# Editing a nanobody against a DUF2195 family protein

The target is a DUF2195 family protein from Pseudomonadota. Its site consists mostly of strands and loops, where hydrophobic side chains lie among glycines and lysines.

Target sequence: MAARKYKFIFVFLVSSCAVANDSGSINISNQLSSCITVTNTAVSEDSEIPVFSFDLKVDKPISECGCKSALGAYTVYTISGDFKSYILGGKVGFIASSHKLLPLSAEKKLINKKKLVIELSCAQPD

Starting nanobody (VHH): QVQLQESGGGLVQPGGSLRLSCAASGFTFRKYDMYWVRQAPEKGLEWVSTIKAGTNTTYYKDSVKGRFTVSRDNAKNTLYLQMNSLKPEDAAQYYCATLIWVFFSERLYRGQGTQVTVSS

Every structure and binding outcome here is computed, and none is measured. Numbering is sequential along each chain and follows no antibody scheme. Each design is made from the best so far, called the reference, and compared with it.

## Trp101 to Ser, Ser105 to Ile, Leu108 to Gln

What do these CDR3 edits do to the starting design?

Result: Predicted affinity falls sharply. In the reference, Trp101 rests against target Leu102 and Pro103, Ser105 hydrogen-bonds to the backbone of target Lys91, and Leu108 grazes target Ala70, Leu71 and Ile95. The variant cannot be placed reliably. Losing hydrophobic surface and a hydroxyl may both matter.

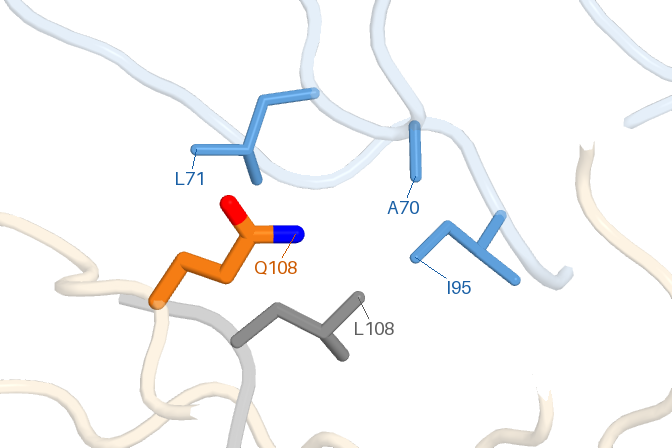
Leu108 to Gln near target Ala70, Leu71 and Ile95, with the old side chain gray, the new one orange and target residues blue. Here and below, any dashes link polar atoms that lie close in one sampled model; the text follows the consensus of the predictions, so the two can differ.

## Tyr35 to Lys, Ser105 to Tyr

How does a charge in CDR1 combine with a ring in CDR3?

Result: The pair is predicted to destabilize the complex greatly, leaving its arrangement uncertain. Lysine may be a poor substitute for the ring against target Ala96, and tyrosine may be too large for serine's place beside target Lys91.

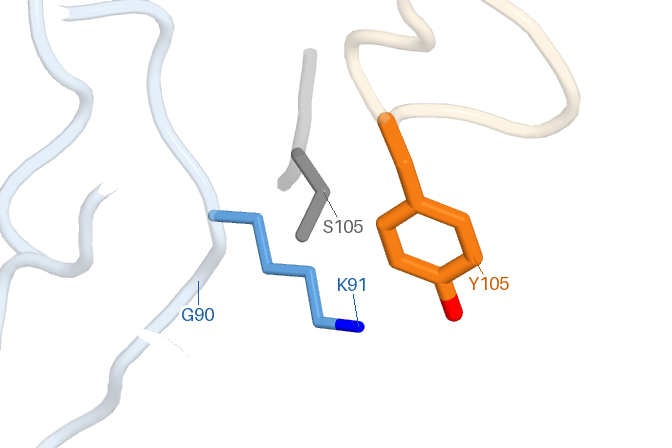
Ser105 to Tyr, overlaid on the reference pose near target Gly90 and Lys91.

## Ser105 to Asn, Glu106 to Arg

What if these CDR3 neighbors take other polar side chains?

Result: Computed binding goes down steeply. Reference Glu106 pairs backbone to backbone with target Lys91, touches Val92, hydrogen-bonds to the Gly93 backbone and forms a salt bridge with Lys100. Arginine could repel that last lysine, though the variant has no dependable pose and Asn105 may contribute.

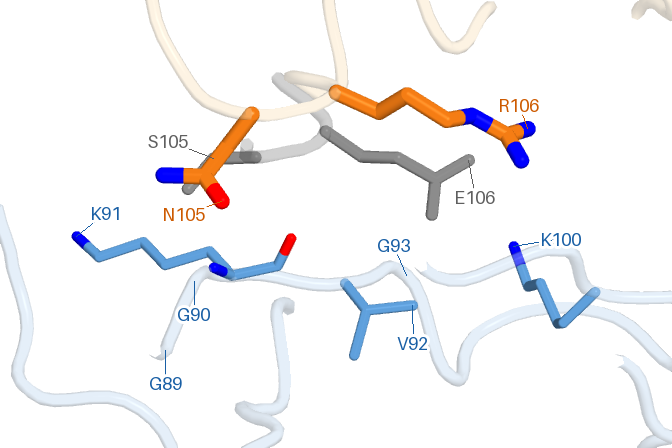
Ser105 to Asn and Glu106 to Arg on the reference pose, near target Lys91, Gly93 and Lys100.

## Trp101 to Ile, Phe104 to Ile, Glu106 to Thr

How does CDR3 fare with smaller, branched side chains?

Result: This design scores far below the reference, and its placement is unclear. Reference Phe104 lies against target Leu88, Pro103 and Ala106. Isoleucines may cover less of the surface around Pro103 than the rings do, and threonine cannot keep the salt bridge.

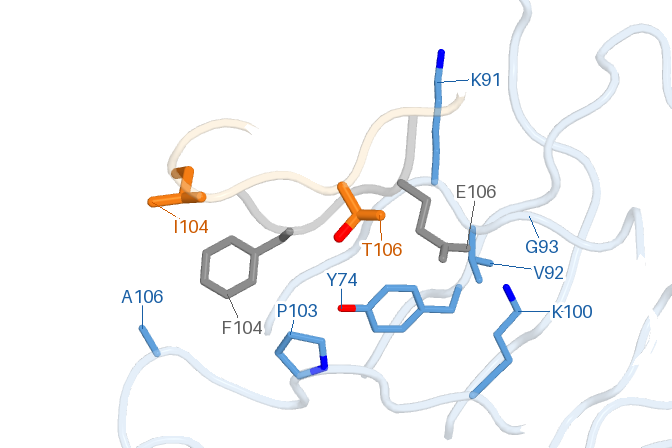
Phe104 to Ile and Glu106 to Thr on the reference pose, near target Lys100, Pro103 and Ala106.

## Tyr35 to Gln, Phe104 to Trp, Ser105 to Thr

What follows from removing a CDR1 ring while enlarging two CDR3 residues?

Result: The predicted effect is negative. Gln35 touches target Ile95 instead of Ala96. Thr105 keeps the hydrogen bond to target Lys91 and leans on Gly90. Trp104 retains target Pro103 and gains a hydrogen bond from its backbone to Tyr74, but loses Leu88 and Ala106. The lost packing may outweigh the gain.

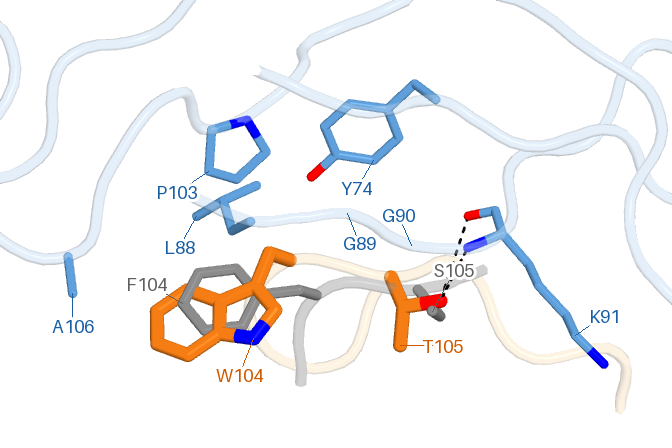
Phe104 to Trp and Ser105 to Thr near target Tyr74, Leu88, Lys91 and Pro103.

## Lys31 to Arg, Ala53 to Gly

What comes of these conservative edits in CDR1 and CDR2?

Result: Predicted affinity rises, and both edits enter the reference. Neither position holds a steady target contact before or after. Elsewhere, the backbone of binder Phe104 gains a hydrogen bond to target Tyr74, suggesting an indirect effect on how CDR3 sits.

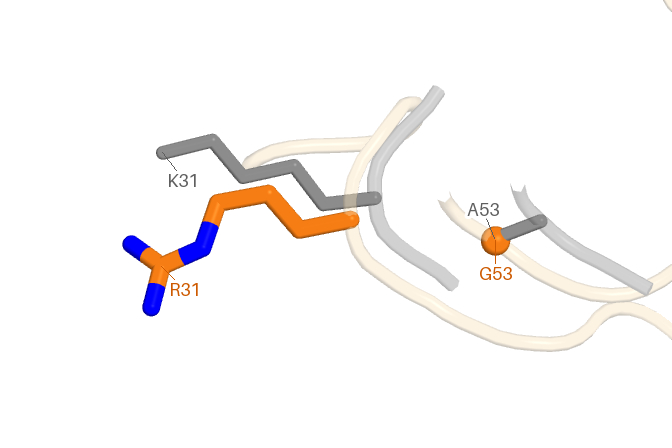
Lys31 to Arg and Ala53 to Gly, with no target residue close enough to draw.

## Arg30 to Ser, Trp101 to Leu

How does losing a CDR1 charge and a CDR3 aromatic affect the complex?

Result: Computed binding is about unchanged, so the reference stays. Neither residue at position 30 engages the target steadily. Leu101 keeps target Pro103 but loses Leu102, suggesting that an aromatic is not essential here, at least alongside Ser30.

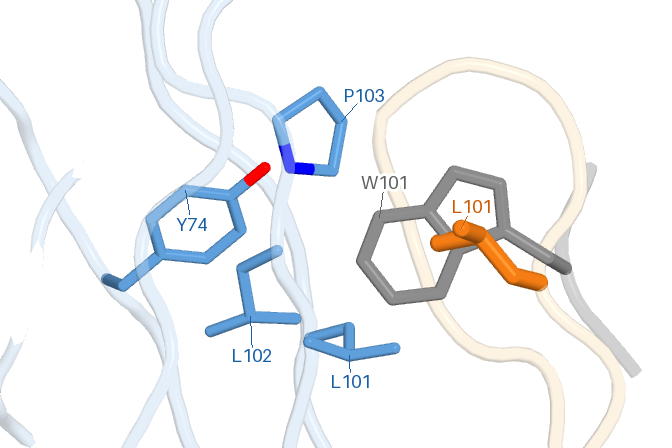
Trp101 to Leu near target Leu102 and Pro103.

## Phe104 to Trp, Glu106 to Ser

What happens when one CDR3 side chain grows and another shrinks?

Result: The predicted effect is strongly negative, and no trustworthy pose emerges. Serine lacks the charge and reach for the salt bridge to target Lys100. Tryptophan may also fit poorly against target Leu88 and Ala106, contacts it lacks in the earlier Trp104 design.

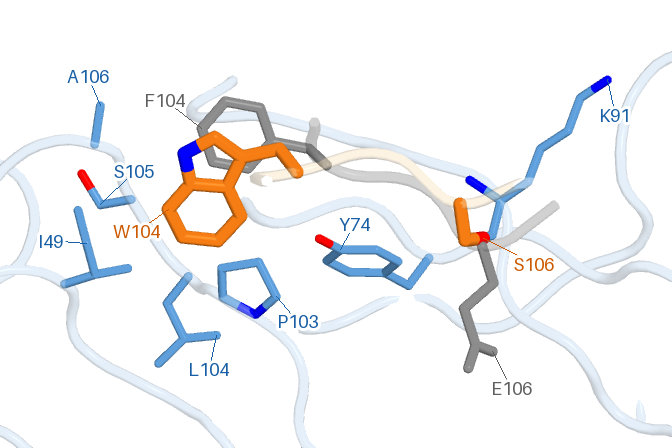
Phe104 to Trp and Glu106 to Ser on the reference pose, near target Tyr74, Lys91 and Pro103.

## Tyr35 to Phe, Leu99 to Phe, Phe104 to Leu

How do these hydrophobic replacements in CDR1 and CDR3 compare?

Result: They score far below the reference, with no reliable bound structure. Reference Leu99 fits against target Gly93 and Ile95, where a ring might crowd. Losing the Tyr35 hydroxyl near target Ala96, or the Phe104 ring against target Pro103, could also matter.

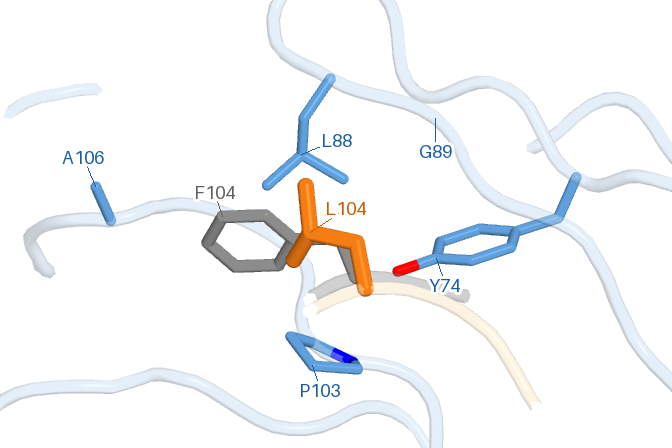
Phe104 to Leu near target Leu88, Pro103 and Ala106.

## Trp101 to Val, Glu106 to His

What do valine and histidine do at these CDR3 positions?

Result: Predicted affinity falls a long way, and the pose is unresolved. Valine probably reaches less of target Leu102 and Pro103, while histidine offers target Lys100 no negative charge.

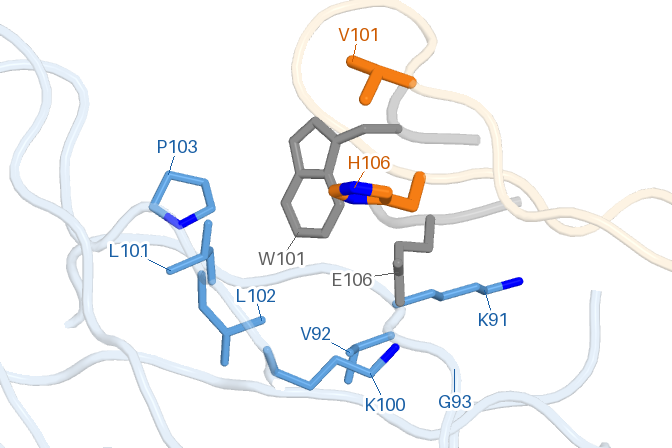
Trp101 to Val and Glu106 to His on the reference pose, near target Lys100, Leu102 and Pro103.

## Trp101 to Val, Leu108 to Trp

What if the tryptophan moves along CDR3?

Result: The move is predicted to destabilize the complex severely. In the current reference, Leu108 nestles against target Leu71 and Ile95. Tryptophan may overfill that spot while valine underfills position 101, but the variant's geometry is too uncertain to tell.

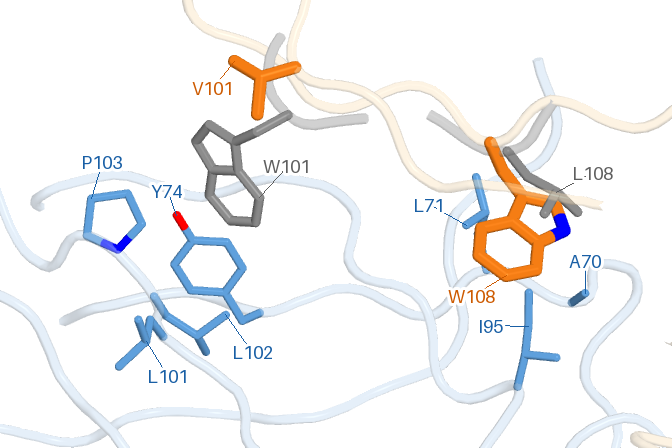
Trp101 to Val and Leu108 to Trp on the reference pose, near target Leu71, Ile95 and Pro103.

## Gly54 to Asn, Val102 to Glu, Phe103 to Gly

What is the effect of a CDR2 amide with a less hydrophobic CDR3?

Result: Computed binding goes up, and all three edits carry forward. None of these positions contacts the target consistently in either design, so their contacts do not explain the gain. Altered loop shape is one possibility.

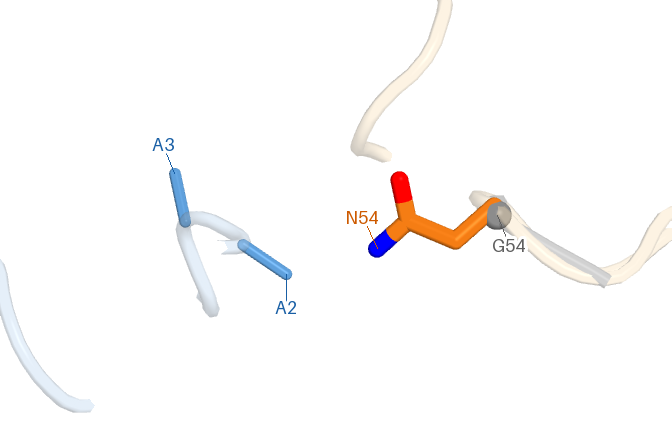
Gly54 to Asn near target Ala2 and Ala3, with the old binder laid onto the new pose.

## Trp101 to Phe, Leu108 to Phe

How does phenylalanine serve at both CDR3 positions?

Result: The design scores far below the new reference. There, Trp101 touches target Tyr74 as well as Leu102 and Pro103, and Phe101 loses Tyr74. Phe108 keeps target Leu71 and Ile95 and adds Ala70. These modest shifts do not readily explain so large a drop.

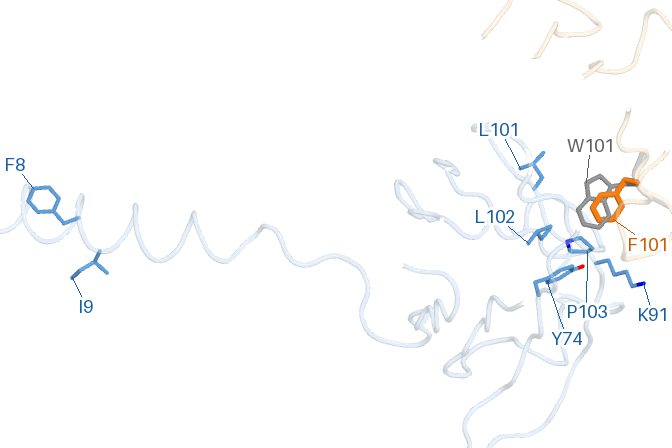
Trp101 to Phe near target Tyr74, Leu102 and Pro103.

## Phe29 to Ile, Tyr32 to Phe

What does removing a ring and a hydroxyl from CDR1 do?

Result: The pair is predicted to stabilize the complex and joins the reference. Neither position has a lasting target contact before or after. The edits may adjust CDR1's own packing, and neither can be credited alone.

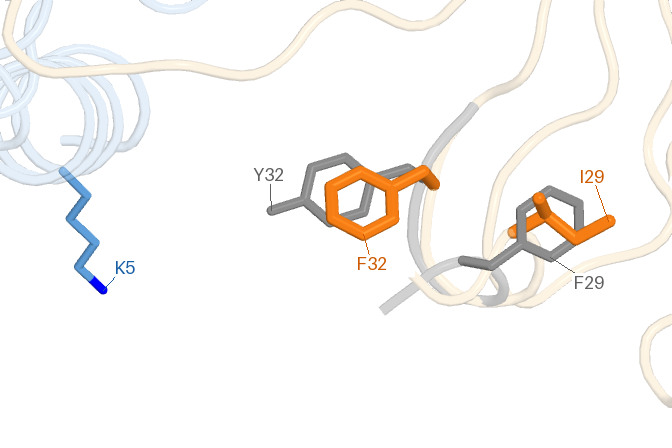
Phe29 to Ile and Tyr32 to Phe near target Lys5.

## Phe104 to Tyr, Leu108 to Gly

What if CDR3 gains a hydroxyl and loses a side chain?

Result: Predicted affinity falls heavily, and the reference stands. Tyr104 keeps its backbone hydrogen bond to target Tyr74 and its contact with Leu88 and Pro103, but loses Ala106. Gly108 only brushes target Leu71 and loses Ile95. Reduced packing and a looser loop are plausible causes.

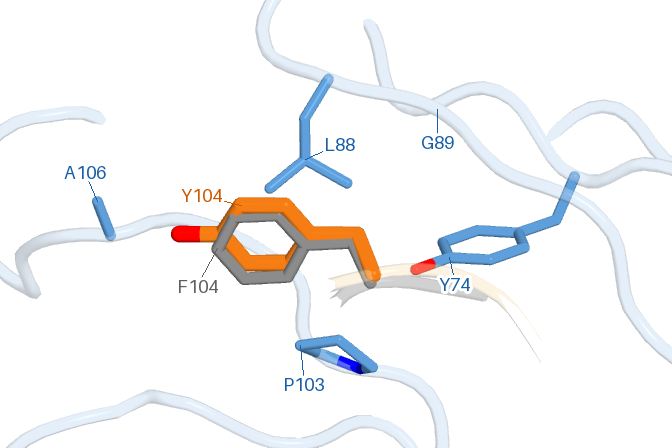
Phe104 to Tyr near target Tyr74, Leu88, Pro103 and Ala106.

## The final design

The best design carries Phe29 to Ile, Lys31 to Arg, Tyr32 to Phe, Ala53 to Gly, Gly54 to Asn, Val102 to Glu and Phe103 to Gly. It scores far above the start, with a confidently predicted interface.

Final sequence: QVQLQESGGGLVQPGGSLRLSCAASGFTIRRFDMYWVRQAPEKGLEWVSTIKGNTNTTYYKDSVKGRFTVSRDNAKNTLYLQMNSLKPEDAAQYYCATLIWEGFSERLYRGQGTQVTVSS

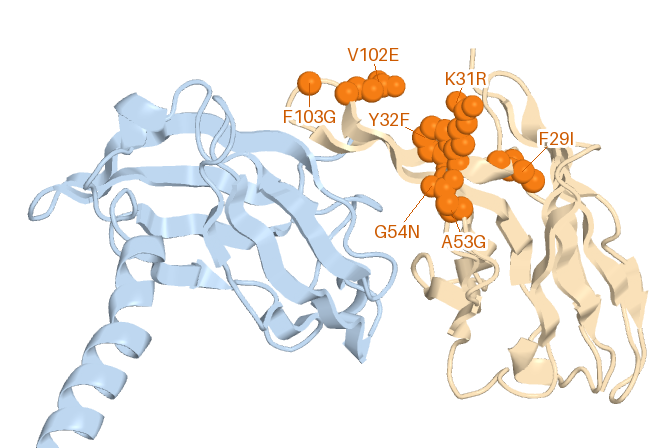
The final complex, with the target pale blue, the binder pale orange and side chains that differ from the start as orange spheres.

## What this target wants

The predictions favor a CDR3 that hydrogen-bonds along target Lys91 to Gly93, with a small hydroxyl side chain at binder position 105 and glutamate at 106 facing target Lys100. Hydrophobic packing surrounds this: binder Trp101 and Phe104 around target Pro103, Leu99 on target Gly93, and Leu108 on target Leu71 and Ile95. The binder's aromatic Tyr35 and framework Trp47 cover target Ala96.

The predictions disfavor every design that replaces binder Tyr35, Leu99, Phe104, Ser105, Glu106 or Leu108, although no edit is tested alone. At position 101, only the leucine design holds level. They favor avoiding changes of size or charge at these contacts, and editing nearby loop positions that have no steady contact with the target.